# Designing a minibinder against a DUF1203 domain-containing protein

How does a small bundle of helices hold on to a surface where oily side chains lie beside charged ones and backbone polar groups? It has to cover the first kind without stranding the others away from water. That was the problem posed by the strands and loops of our target, a DUF1203 domain-containing protein from Actinomycetes. Every structure and every verdict on binding here came from computation, not experiment.

The target sequence: MTTVHAIDPAHLDAVRAAGDDGHGNALRPFPASGDGEPLRCCLRYARAGEAIGLISYAPLPGPSVWREVGPVYVHAETCAGWRSDGLPDELRRGPRVLRTYRPDGTMNYAHNTLADDDQDLEPLLDKLLALPDVGAVHVRTVLPQCFLYAVTA

The starting binder, 65 residues long: MSKNDKLILKYFRKMLEFIFKELGLDINSEEFEKVFNKYKDKALEYFKKGKMNQLEAMIIQYLQS

At each step, a script made replacements in the parent sequence, the best design up to that point.

## 1. L7->I and F47->N

With L7->I and F47->N, the binder ranked far lower than the starting design, which remained the parent sequence. Binder L7, in helix 1, had rested against target L114 and D116, while binder F47, in helix 2, covered target strand residues V97, T113 and L114. The variant could not be placed reliably, perhaps because a small amide covers nonpolar surface poorly.

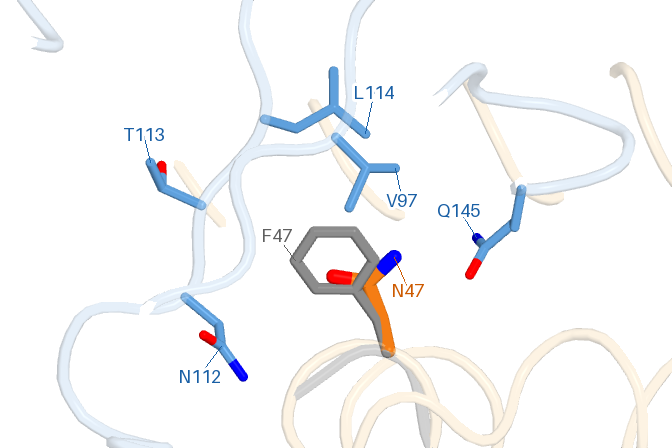
F47->N overlaid on the parent's pose near target V97, T113 and L114, with the old side chain gray, the new one orange and target residues blue. These views use one predicted model apiece and draw its polar contacts as dashes; the discussion ignores those that don't recur across predictions.

## 2. L7->N and K49->V

After L7->N and K49->V, the modelled interface deteriorated sharply, leaving no dependable pose, and both were dropped. Asparagine put a polar group where leucine had met target L114. Valine probably lacked the reach that let binder K49, in helix 2, lie against target Y109.

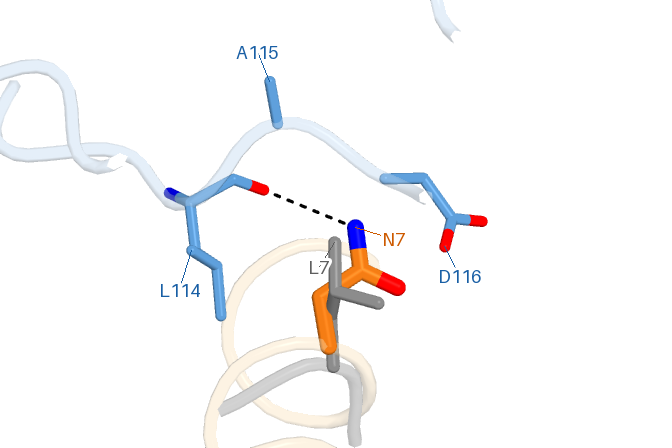
L7->N beside target L114, A115 and D116.

## 3. N53->R and Y62->E

With N53->R and Y62->E, the design ranked higher and became the parent sequence. In helix 3, binder N53 had only grazed target P144 and Q145, whereas the longer arginine hydrogen-bonded to the P144 backbone. Binder N4 also gained a hydrogen bond to the backbone of target L114. Position 62 made no lasting contact before or after, though its replacement may still have contributed.

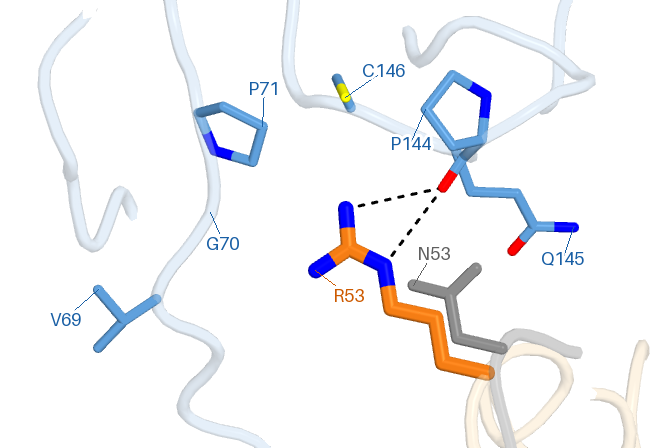
N53->R beside target P144, Q145 and C146.

## 4. L7->F and Y11->L

The replacements L7->F and Y11->L ranked far below the new parent and were discarded. Binder Y11, in helix 1, had done two jobs, packing against target P95, L114 and V142 and hydrogen-bonding to target D116. Leucine cannot make that bond, and a ring at position 7 may have crowded D116. No trustworthy pose emerged to separate these explanations.

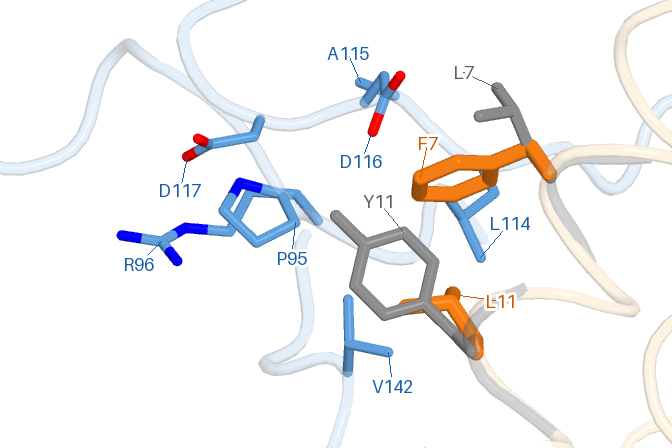
Y11->L and L7->F on the parent's pose, near target P95, L114, D116 and V142.

## 5. F47->S and G50->Y

F47->S with G50->Y made the modelled interface deteriorate severely, so the parent stayed. Serine removed the ring that lay across target V97, N112, T113 and L114. Binder G50, in a loop, had brushed target E68, R99 and M107, and tyrosine may not have fitted there, although the variant's placement was too uncertain to tell.

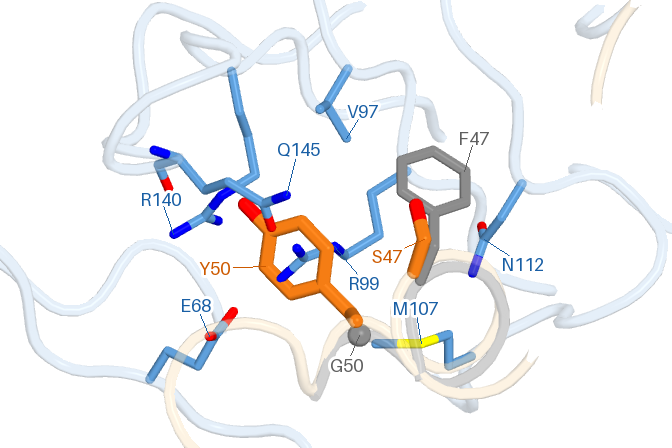
G50->Y and F47->S on the parent's pose, near target E68, V97, R99 and M107.

## 6. Y11->R and M15->F

The design carrying Y11->R and M15->F ranked far lower, found no convincing pose and was set aside. Arginine could in principle pair with target D116, but it would also bring charge against nonpolar P95, L114 and V142. Meanwhile, flexible binder M15, which had packed against target L143, became a rigid ring.

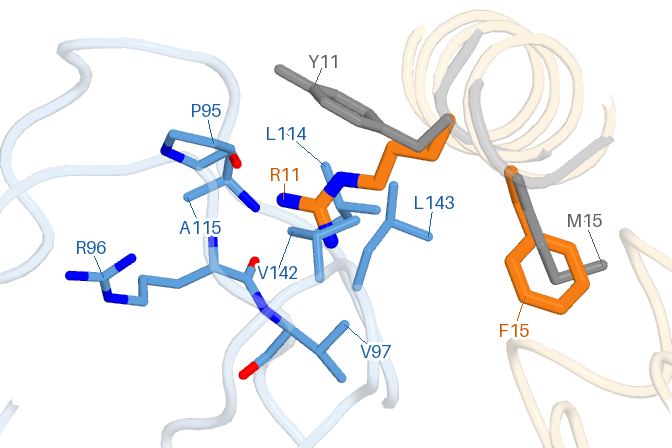
Y11->R and M15->F on the parent's pose, near target P95, L114, V142 and L143.

## 7. K10->N and Y11->R

Under K10->N and Y11->R, the modelled interface deteriorated greatly, and neither was kept. Binder K10 had formed a salt bridge with target D116, which neutral asparagine cannot supply. Both polar partners of that aspartate changed together, which may explain why no reliable pose remained.

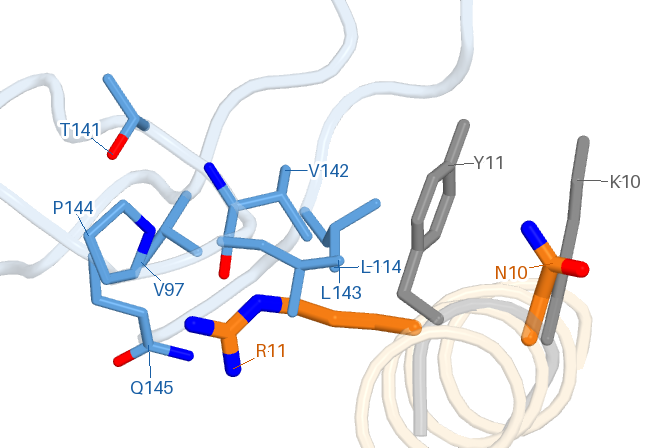
Y11->R and K10->N on the parent's pose, near target L114, V142 and L143.

## 8. L7->K and K49->P

L7->K and K49->P ranked much lower, and the parent held. Binder L7 had touched target D116, so lysine might seem a natural partner, yet the variant had no settled placement. Proline removed the long side chain lying on target Y109 and, lacking a backbone NH, may have disturbed helix 2.

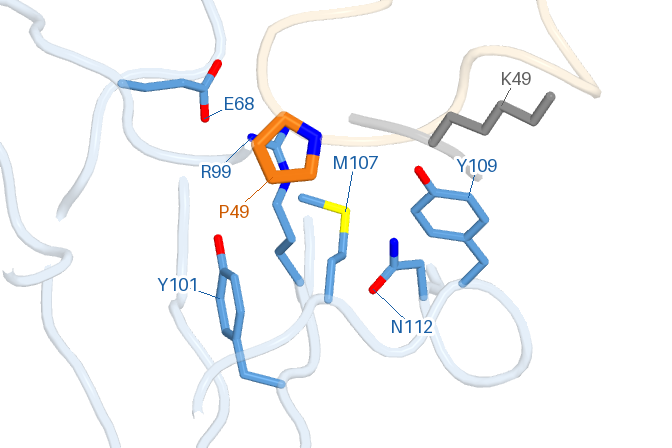
K49->P on the parent's pose, near target M107, Y109 and N112.

## 9. L7->R and R53->Y

With L7->R and R53->Y, the ranking fell steeply, and the pair was dropped. Binder position 7 took on a long, charged side chain beside target D116, while position 53 lost the arginine that had reached the backbone of target P144. Either could account for the lack of a credible pose.

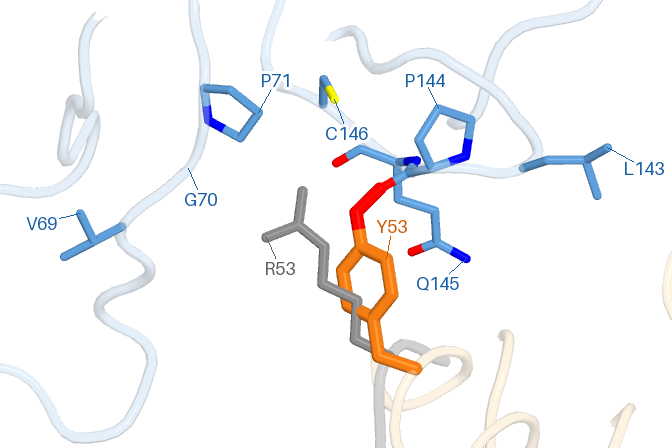
R53->Y beside target L143, P144 and Q145.

## 10. L7->A and I8->P

The modelled interface deteriorated badly with L7->A and I8->P, leaving the parent unchanged. Binder L7 had packed against target D116, and binder I8 had only skimmed target L114. Alanine offers less surface, and proline could have bent helix 1 near several contacting residues, though no firm pose showed this.

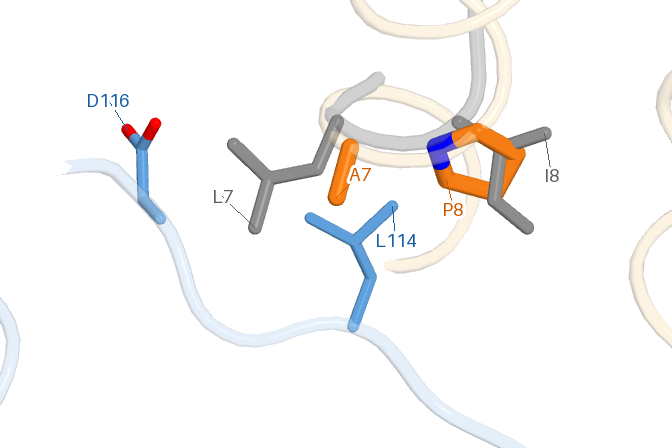
L7->A and I8->P on the parent's pose, near target L114 and D116.

## 11. K10->E and F47->H

K10->E together with F47->H ranked far lower and was not carried forward. Glutamate would face a like charge at target D116, where lysine had made a salt bridge. Histidine offered target V97 and L114 a smaller, more polar ring. Both are plausible reasons why the binder could not be positioned with confidence.

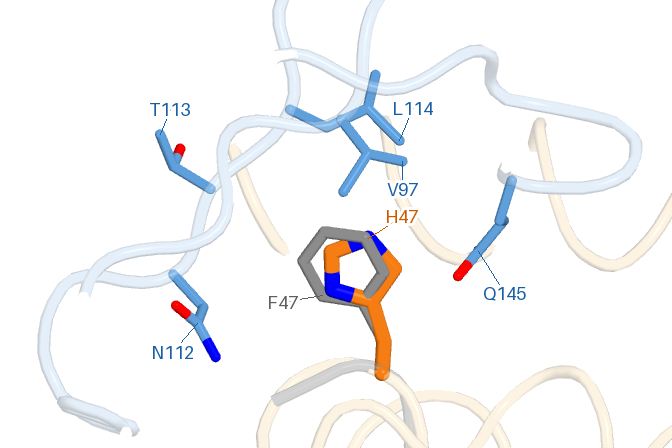
F47->H on the parent's pose, near target V97, N112, T113 and L114.

## 12. N4->L and L7->H

After N4->L and L7->H, the design ranked far below the parent and was rejected. Binder N4 had hydrogen-bonded to target T113 and the L114 backbone, which a leucine side chain cannot do. Histidine may also have fitted poorly against target D116, but the pose was too doubtful to say.

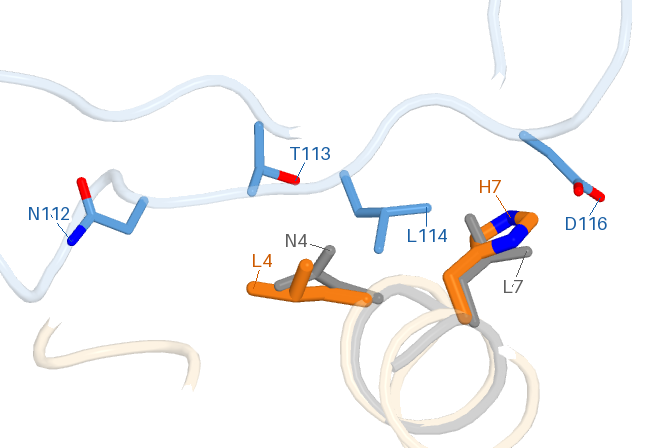
N4->L and L7->H on the parent's pose, near target T113, L114 and D116.

## 13. F47->Y and R53->I

With F47->Y and R53->I, the modelled interface deteriorated sharply, and the parent remained. Tyrosine adds only a hydroxyl, but burying one near target V97 and L114 could be costly. Isoleucine also gave up the hydrogen bond to the target P144 backbone, so the loss of a reliable pose could not be assigned to tyrosine alone.

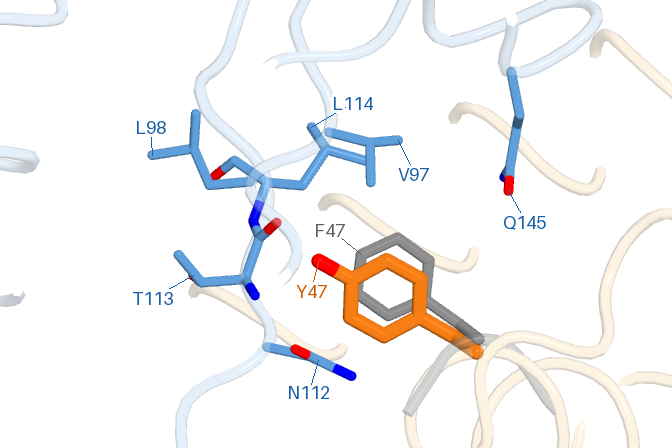
F47->Y on the parent's pose, near target V97, N112, T113 and L114.

## 14. N4->Q and Q61->E

The modelled interface improved with N4->Q and Q61->E, and both entered the parent sequence. Glutamine, one carbon longer, kept the hydrogen bond to the target L114 backbone but lost asparagine's contacts with target T113. Binder position 61 had no persistent contact in either form. The contacts therefore did not explain the gain.

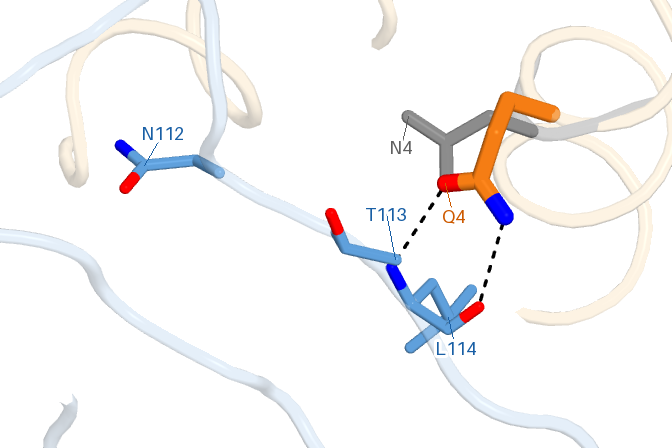
N4->Q beside target N112, T113 and L114.

## 15. I8->V and E31->K

I8->V and E31->K left the ranking about level, so the parent was retained. Valine grazed target L114 much as isoleucine had, and binder position 31, in helix 2, never steadily engaged the target. Both replacements were probably too peripheral to matter.

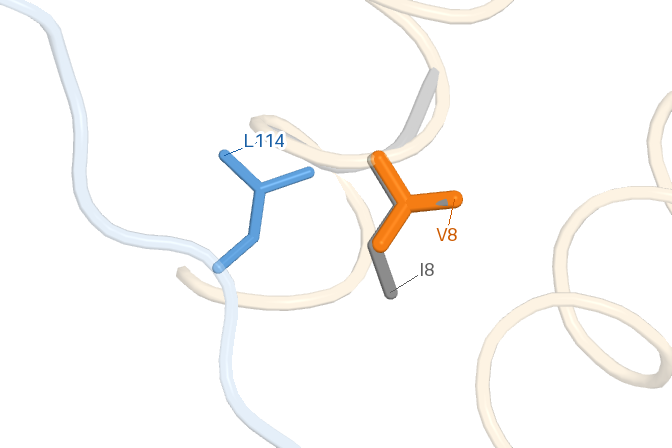
I8->V beside target L114.

## 16. F47->M and K49->R

The variant with F47->M and K49->R ranked lower and was not kept. Arginine lay against target Y109 as lysine had. Methionine still reached target V97 but lost N112, T113 and L114. That suggested that position 47 benefited from a broad, flat shape as well as from being nonpolar.

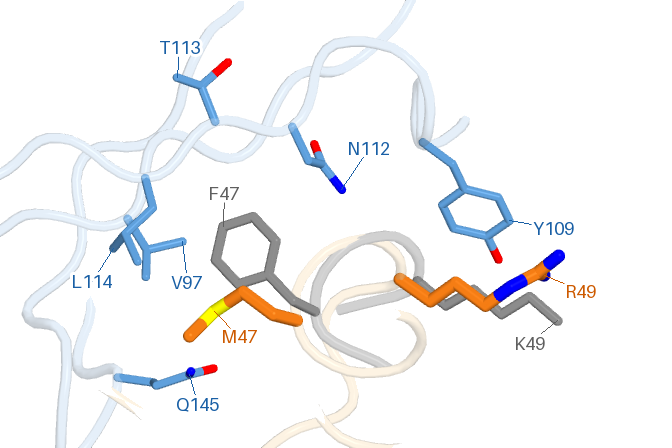
F47->M and K49->R beside target V97, Y109, N112, T113 and L114.

## 17. Q4->S and F47->K

Q4->S and F47->K sent the ranking far lower, with no dependable pose, and the parent stood. Serine may have been too short to reach the target L114 backbone. Lysine would have placed a charge over target V97 and L114, where shedding its water should be expensive.

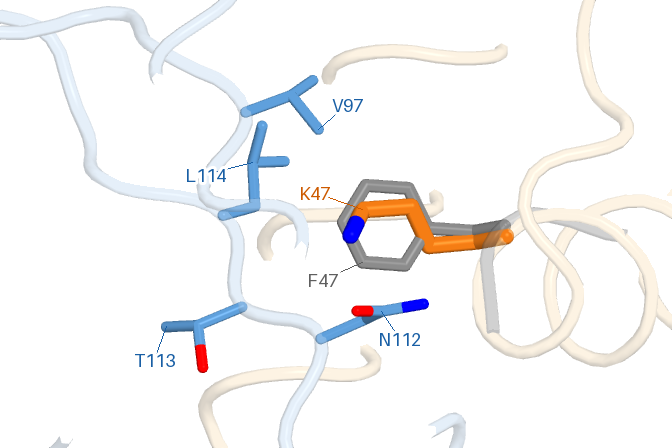
F47->K on the parent's pose, near target V97, N112, T113 and L114.

## 18. F18->L and I27->P

With F18->L and I27->P, the design ranked higher and took over as the parent sequence. Binder F18, in helix 1, had made no stable contact, but leucine packed against target L143. Binder K14 now met L143 too, and binder I8 settled onto target L114. This wider nonpolar contact plausibly helped, although proline, which made no lasting target contact, may have contributed by stiffening its loop.

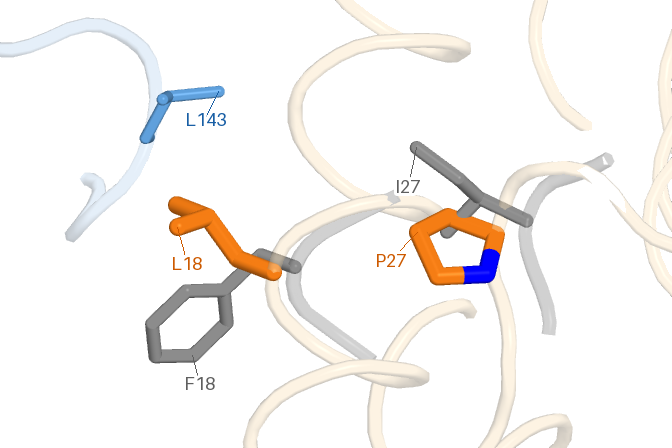
F18->L and I27->P, shown with target L143.

## 19. L7->A and K10->A

After L7->A and K10->A, the modelled interface deteriorated severely, and both were discarded. Binder L7 had covered target L114 and D116, and binder K10 had paired with D116. Alanine suits helices, so the absence of a convincing pose more likely reflected lost contacts than a damaged fold.

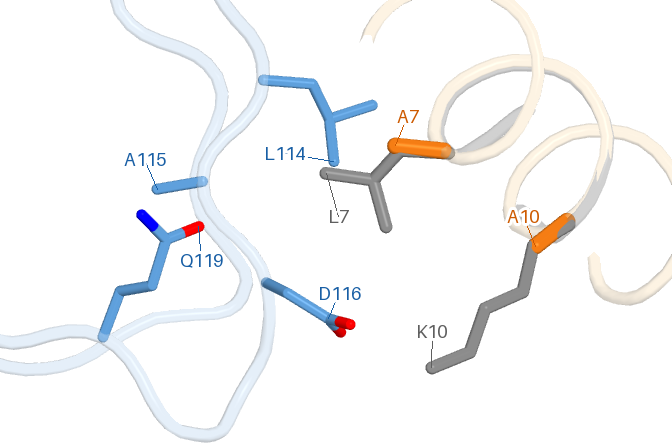
L7->A and K10->A on the parent's pose, near target L114, A115 and D116.

## What this target wants from a binder

The best design came from step 18 and carried N4->Q, F18->L, I27->P, N53->R, Q61->E and Y62->E. It ranked far higher than the start, with a confidently predicted interface.

Its sequence: MSKQDKLILKYFRKMLELIFKELGLDPNSEEFEKVFNKYKDKALEYFKKGKMRQLEAMIIEELQS

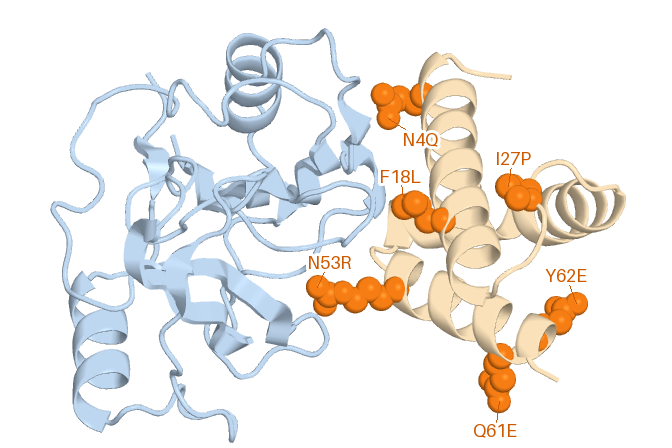
The whole final complex, with the target pale blue, the binder pale orange and side chains that differ from the start as orange spheres.

Because replacements always came in pairs, the preferences at single positions remain inferences. The predictions favored a nonpolar center around target V97 and L114, covered by phenylalanine at binder position 47, leucine at 7 and tyrosine at 11. Beside it, they favored giving target D116 both a salt bridge from binder K10 and a hydrogen bond from binder Y11. Every pair that altered one of these four positions ranked lower, nearly always by a wide margin.

Around that center, the favored design had glutamine at position 4 for the target L114 backbone, leucine at 18 for target L143 and a long side chain at 49 for target Y109. Binder R53 supplied another hydrogen bond, finally to the backbone of target Q145, despite lying near the like charge of target R140.

The predictions argued against small, polar or charged replacements at 7 and 47, losing the positive charge at 10, and proline within the contacting helices. They favored keeping the center intact and adjusting the residues around it.